# Editing a nanobody against a PepSY domain

The binder covers a patch of strands and neighbouring loops on a PepSY domain-containing protein from Sphingomonadaceae. This surface mixes nonpolar side chains, charged groups and exposed backbone, and the binder, a nanobody of 125 residues, meets it with its CDR3 loop.

Target sequence: MINLNDASRRSALFRAIRDAGLACQNVIQAERLPDEKEGPVWRAQCEDKSYHLVIVQADGTANVVSRTR

Starting nanobody: DVQLVESGGGLVQPGGSLRLSCAASGRSFSRYSFGWFRQAPGKEREFVVAINSDGSTKDAVSLEGRFTISRDNAKNTVYLQINSLRPEDTAVYYCASAIVHSPFIPTSESLYEYWGQGTLVTVSS

Co-folded model of the target and the binder:
């Protein structure tokens, strides 16, 4: 059950990152961060070890901010 | 890495104007979004205004349009124009940057990766 939610979560985060035009082959880890004014925030790690923040707004829009470190 | 250095702070009279600068070092300035935040004594740091890489901007509604951000990609510099200064604008002003994808403009400080040291603006009472 938790793994199914996690797999669906990682798939949704992967799609958001790819729709933002980023080279991400797979999301291997996802962590929920404290909510921000813009909505829930997820930290996603891609297979190449890059990090992105994915902010999910109430209307379902997903926005991506990349991390360099 | 990116380094940000604010300048232009100082003592000003109410009703005056001031322009702050944020010099960014490092590569790829044109790809970054930038934001200005401020922290008044005894208060939490708050969002002021931000600019995306495409030039679109967003400001805090409570500031009634008195704060305008601009960027000069040729000089790797971001500016904050502050008009109609009030004593409550007294604060340390910080420049921050992030790589943001889409027209999204973050207003939460946790979404910004790099930060300057701040520059103090004091508005006389």
């Amino acid at each position: 059950m938790i793994n199914l939610n996690d797999a669906s979560r990682r798939s949704a985060l992967f799609r958001a990152i790819r729709d933002a035009g980023l080279a991400c082959q797979n999301v291997i880890q996802a962590e929920r961060l404290p909510d921000e004014k813009e909505g829930p925030v997820w930290r996603a790690q891609c297979e190449d070890k890059s990090y992105h923040l994915v902010i999910v707004q109430a209307d379902g829009t997903a926005n991506v901010v990349s991390r360099t470190r | 890495d990116v380094q940000l250095v604010e300048s232009g702070g100082g003592l000003v009279q109410p009703g005056g104007s001031l322009r702050l600068s944020c010099a960014a070092s490092g590569r790829s300035f044109s790809r970054y979004s930038f934001g200005w935040f401020r922290q008044a004594p005894g208060k939490e740091r708050e969002f002021v205004v931000a600019i995306n890489s495409d030039g679109s901007t967003k400001d805090a509604v409570s500031l009634e349009g008195r704060f305008t951000i601009s960027r000069d990609n040729a000089k790797n510099t971001v500016y904050l124009q502050i008009n109609s200064l009030r004593p409550e604008d007294t604060a340390v002003y910080y420049c921050a940057s992030a790589i943001v994808h889409s027209p999204f403009i973050p207003t939460s400080e946790s979404l910004y990766e790099y930060w300057g040291q701040g520059t103090l603006v004091t508005v006389s009472s």

Numbering runs sequentially along each chain, without an antibody scheme. All structures and binding outcomes here are computed, not measured. Each mutant is made from and compared with the reference, the best design so far. Edited residues belong to the binder, and their contact partners to the target.

## 1. I99L and T107V

I99 rests on S66, with a hydrogen bond between their backbones. T107 hydrogen-bonds to E38 through both side chain and backbone. Should these edits raise or lower predicted binding?

Raise it, most likely, and this mutant becomes the reference. L99 keeps the same contacts. V107 retains the backbone bond and lies against K37 and E38, while the binder's L111 also reaches E38. Nonpolar contact with these side chains' carbon stems may help, though neither edit is tested alone.

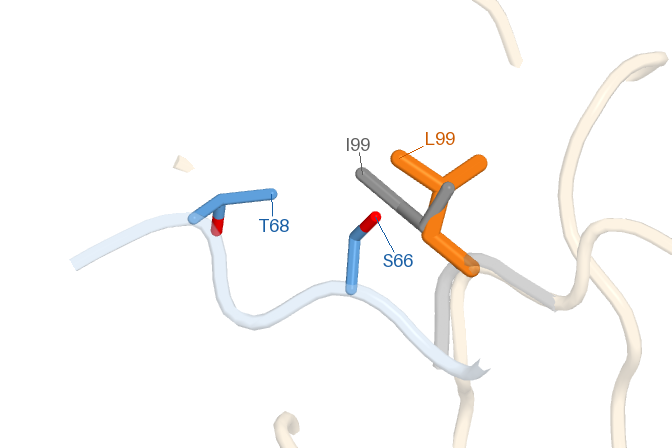
I99L beside target S66 and T68, with the old side chain gray, the new one orange and target residues blue. Each close-up shows one of several predicted models, with close polar atoms joined by dashes; the text goes by what most predictions agree on, which may be fewer bonds.

## 2. S108L and E113D

S108 touches E36 and hydrogen-bonds to E38 and the K37 backbone. E113 lies along R67 and T68, bonding to T68 and the backbones of T68 and R69. Does this mutant gain or lose predicted affinity?

It loses affinity. L108 contacts only E36, and the binder's V107 leaves K37 and E38. D113 gives up the R69 bond. New salt bridges, from D113 to R67 and binder K58 to E38, apparently cannot compensate.

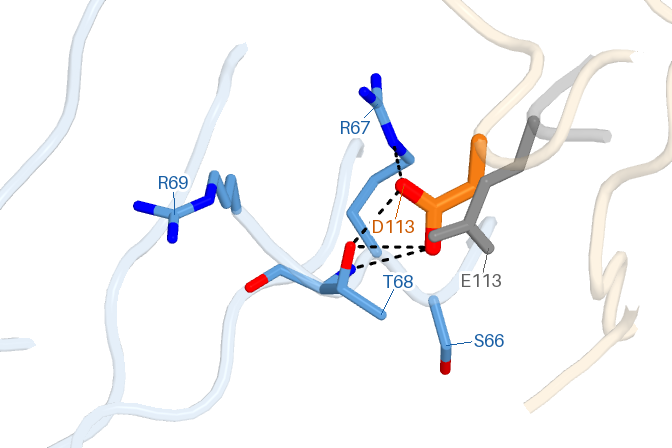
E113D beside target S66 through R69.

## 3. P106I

P106 only grazes E38. Is isoleucine here likely to gain or lose affinity?

Likely neither, so the reference stays. I106 merely brushes E38 and V65, and nearby contacts shuffle. The position seems too peripheral for a nonpolar side chain to bury much surface.

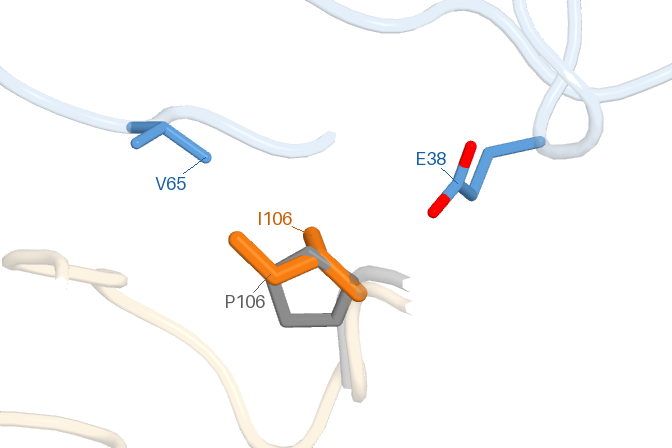
P106I near target E38 and V65.

## 4. L99G and Y112R

L99 has side-chain and backbone contact with S66, while Y112 hardly reaches R67. Do these edits sacrifice predicted binding strength?

Yes, a great deal. The binder shifts, G99 loses the S66 bond, and R112 finds no steady partner. The binder's H101 also leaves L22 and S66. Flexible glycine may loosen the backbone pairing, although arginine could contribute.

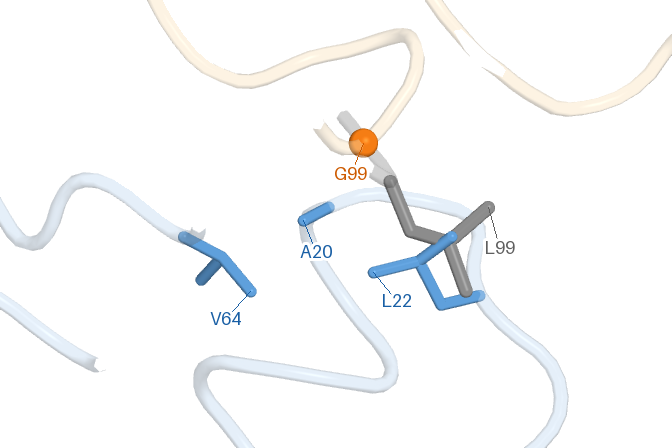
L99G near target A20, L22 and V64, with the old binder laid onto the new pose.

## 5. S110D and L111G

S110 hydrogen-bonds to E36 and, through its backbone, to R67. L111 sits against E38, V41 and I55. Would these edits be expected to raise or lower binding?

Lower it sharply. D110 keeps only the R67 bond, and G111 makes just glancing contacts. Placing an acid near E36 and uncovering a nonpolar patch are both plausible costs.

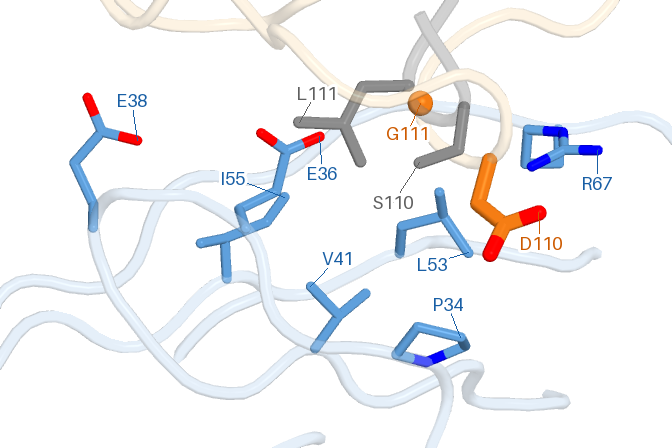
L111G and S110D among target E36, E38, V41, I55 and R67.

## 6. F104Y and E113P

F104 nestles among E38, I55, N63 and V65, and E113 holds the R67 to R69 tail. What happens to predicted affinity?

It falls steeply. Y104 keeps all its partners except V65, but P113 only skims S66, and the binder's Y114 loses its hydrogen bond to T68. Proline cannot make glutamate's side-chain bonds, which suggests that the tail is the larger problem.

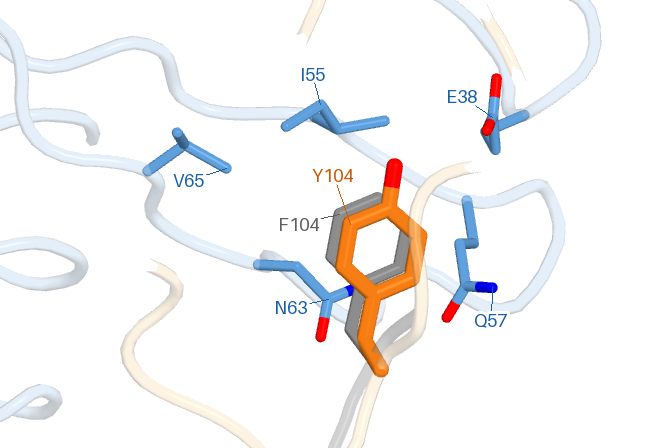
F104Y among target E38, I55, Q57, N63 and V65.

## 7. L111Y

L111 covers V41 and I55 and touches E38. Is tyrosine likely to gain or lose affinity?

Probably neither, and the reference is kept. Y111 stays on I55, touches E36 and hydrogen-bonds to E38. It leaves V41, and the binder's V107 loses its contacts, so gains and losses may cancel.

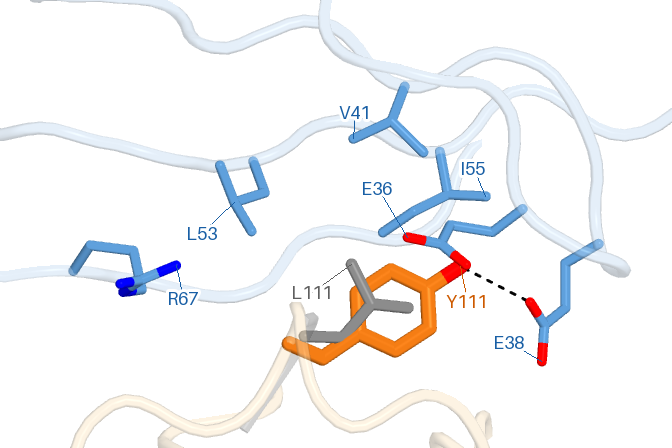
L111Y among target E36, E38, V41 and I55.

## 8. H101Y

H101 lies against L22, V64 and S66, pairs backbones with V64 and hydrogen-bonds to S66. Does tyrosine sacrifice binding strength?

No, predicted strength is about preserved, leaving the reference unchanged. Y101 keeps the packing and backbone pairing but loses the S66 bond. A ring that covers this surface may matter more than that bond.

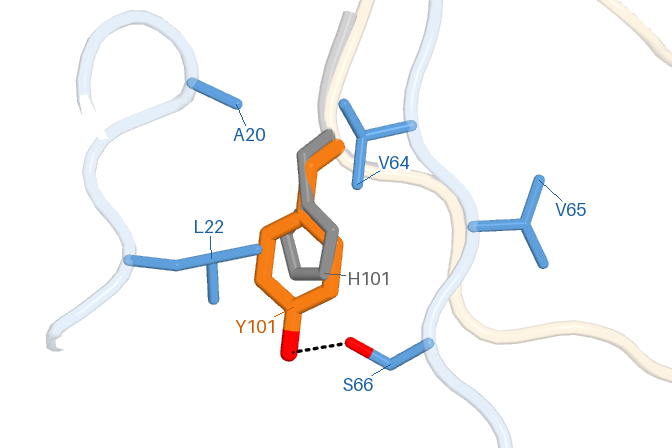
H101Y against target L22, V64 and S66.

## 9. E113K

E113 bonds to T68 and the R69 backbone, alongside R67. Should lysine raise or lower predicted binding?

Lower it, by a wide margin. K113 still touches R67 and bonds to T68, but the R69 bond goes, as does the binder's Y114 bond to T68. A positive charge between two arginines is probably repelled.

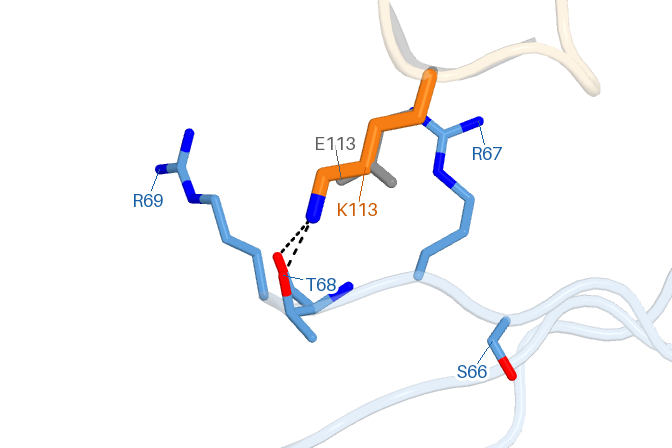
E113K beside target S66 through R69.

## 10. F104S and E113H

F104 contacts E38, I55, N63 and V65, while E113 engages the tail. Does this mutant gain or lose predicted affinity?

It loses affinity. S104 trades the ring's packing for hydrogen bonds to Q57 and N63. H113 bonds to R67 and T68 but carries no negative charge. Lost burial and a poorer charge match could both count.

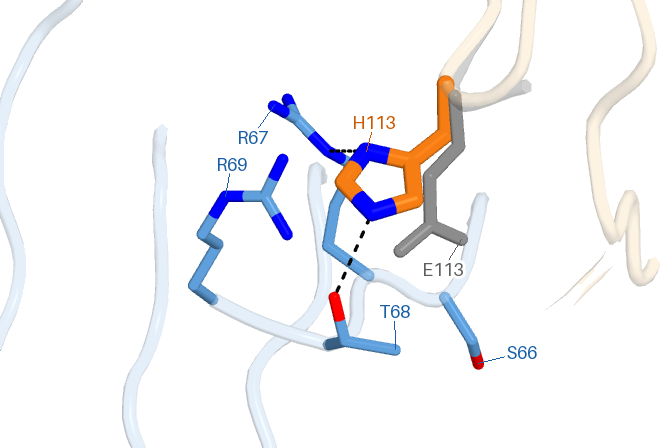
E113H beside target S66 through R69.

## 11. A98R and E113P

A98 just brushes V65, and E113 is hydrogen-bonded to the tail. Is affinity likely to rise or fall?

It is likely to fall a long way. The complex has no reliably predicted arrangement, so contacts cannot explain the result. Both the bulk of arginine and the loss of glutamate are suspects.

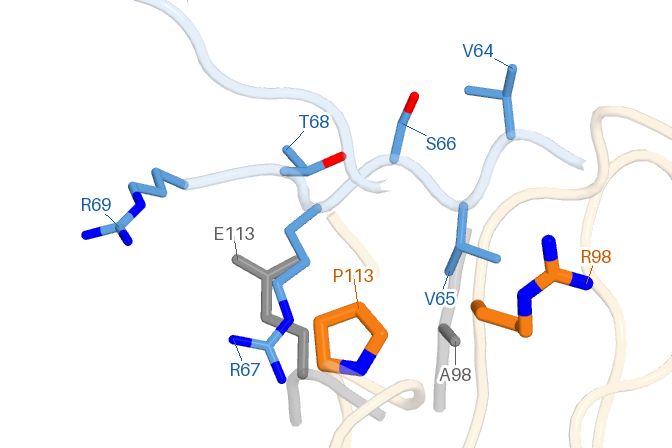
E113P and A98R near target V64 through R69.

## 12. S102P and E113P

S102 hydrogen-bonds to N63, and E113 to T68 and R69. Do two prolines sacrifice predicted binding strength?

Yes, heavily. P102 has no lasting contact, and P113 merely rests on R67. Both sites lose their hydrogen bonds, and proline may also distort the loop.

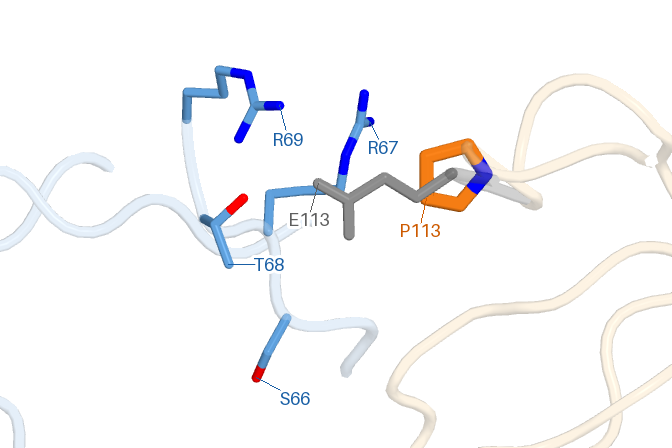
E113P beside target S66 through R69.

## 13. S102N

S102 makes one hydrogen bond, to N63. Would asparagine be expected to raise or lower binding?

Raise it, most likely, so this mutant becomes the reference. N102 lies against N63 and hydrogen-bonds to the V64 backbone. Its longer, polar side chain seems well suited to reaching the strand's edge. Elsewhere, the binder's E113 now forms salt bridges with R67 and R69, although its bond to the R69 backbone and Y114's to T68 are lost.

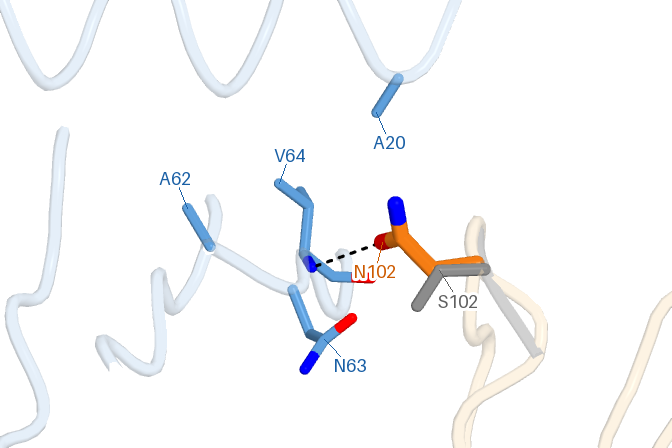
S102N near target A62, N63 and V64.

## 14. N102K and E113L

N102 contacts N63 and the V64 backbone. E113 bridges both tail arginines and bonds to T68. Does this mutant gain or lose predicted affinity?

It loses a great deal. K102 bonds to the A62 backbone instead, and L113 keeps only its packing against R67. Leucine offers neither charge nor side-chain hydrogen bonds, which probably explains part of the drop.

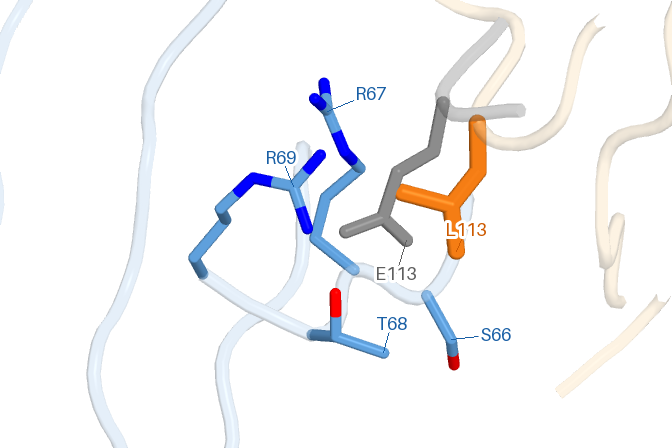
E113L beside target S66 through R69.

## 15. V100T and E113D

V100 rests on V65, while E113 holds R67, T68 and R69. Are these edits likely to gain or lose affinity?

They are likely to lose it. D113 keeps the salt bridges and hydrogen bonds, whereas T100 only grazes V64 and V65. This points to a hydroxyl suiting V65 less well than a methyl, though the shorter acid may share the cost.

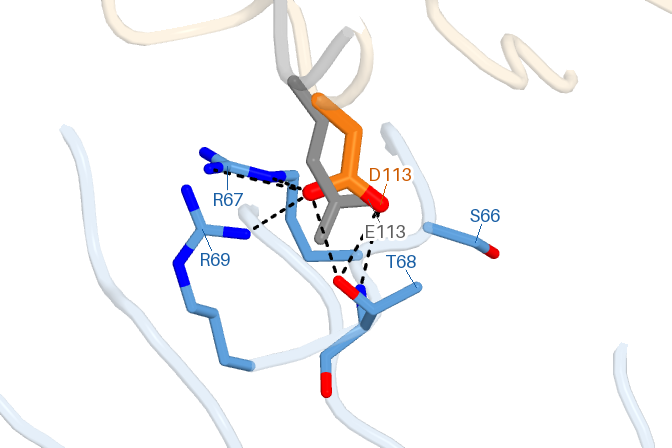
E113D beside target S66 through R69.

## 16. E113Y

E113 pairs with both arginines and hydrogen-bonds to T68. Does tyrosine sacrifice predicted binding strength?

Yes, severely. Y113 lies across L53, V65, S66 and R67, and the binder's Y114 picks up R67. The added packing apparently cannot replace the salt bridges and T68 bonds.

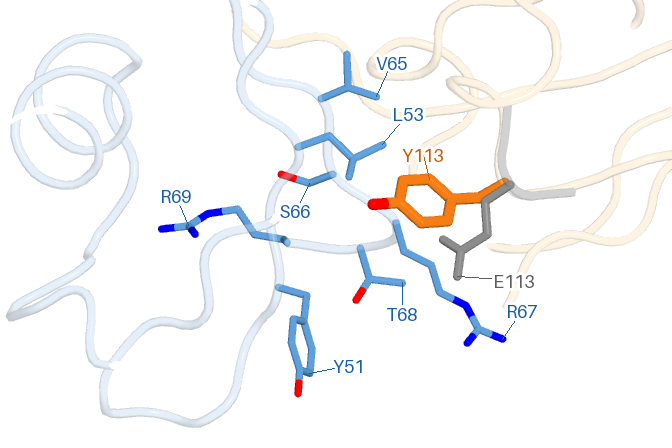
Y113 from the edit E113Y, among target L53 and V65 through R69.

## 17. S33T

S33, in CDR1, has no consistent target contact. Should threonine raise or lower predicted binding?

Neither, most likely, and the reference stands. T33 also stays clear of the target, so its extra methyl presumably has nothing to act on.

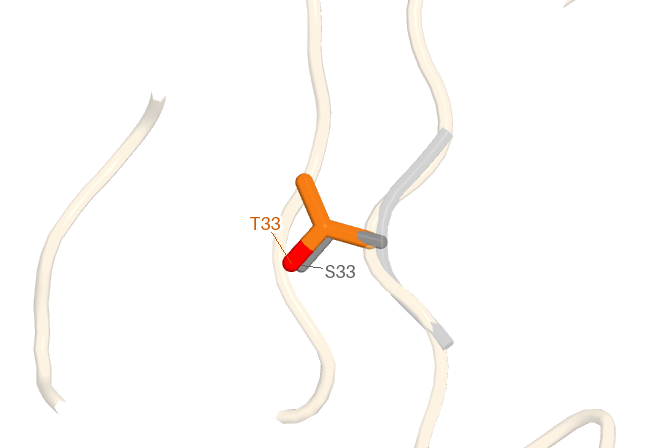
S33T, with no target residue close enough to draw.

## 18. N102L

N102 touches N63 and bonds to the V64 backbone. Does leucine gain or lose predicted affinity?

It loses affinity. L102 makes no stable contact, and the binder's E113 loses its R67 salt bridge. Leucine resembles asparagine in size, so the missing amide is the likely cause.

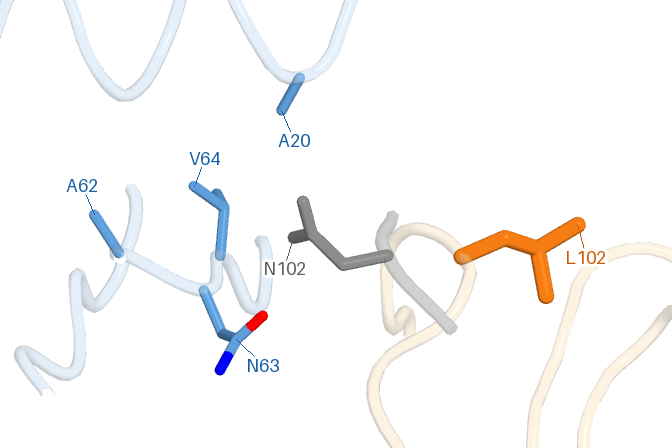
N102L near target A62, N63 and V64.

## What this target wants

The best design is mutant 13, which carries I99L, T107V and S102N. Its interface is modelled with confidence, and it is predicted to bind far better than the start.

Final sequence: DVQLVESGGGLVQPGGSLRLSCAASGRSFSRYSFGWFRQAPGKEREFVVAINSDGSTKDAVSLEGRFTISRDNAKNTVYLQINSLRPEDTAVYYCASALVHNPFIPVSESLYEYWGQGTLVTVSS

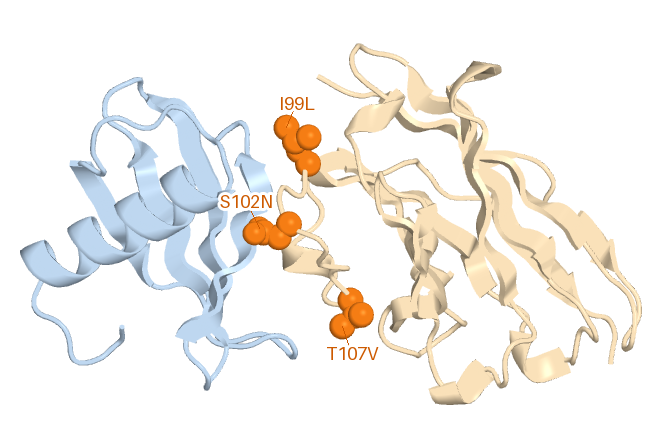
The final complex, with the target pale blue, the binder pale orange and side chains that differ from the start as orange spheres.

The predictions favor a CDR3 that pairs with the target's V64 to S66 strand through the backbones of binder residues 99 and 101. Along this stretch they favor leucine at 99, valine at 100, a histidine or tyrosine ring at 101, and asparagine at 102 to reach the V64 backbone.

Around target I55, they favor bulky side chains: phenylalanine at 104 and leucine or tyrosine at 111. Beside the acidic E36 to E38 loop, the best design has valine at 107 and small hydrogen-bonding serines at 108 and 110. Evidence for 99, 100, 104, 107, 108 and 110 comes only from paired edits.

The clearest predicted preference is for glutamate at 113, facing target R67, T68 and R69. Lysine or tyrosine alone is very costly there, and every pair that replaces it fares worse, even with aspartate. The predictions also argue against leucine at 102 and, less directly, against glycine at 99 or 111 and proline at 102. The edits tried at 33 and 106, away from the main contacts, make little difference.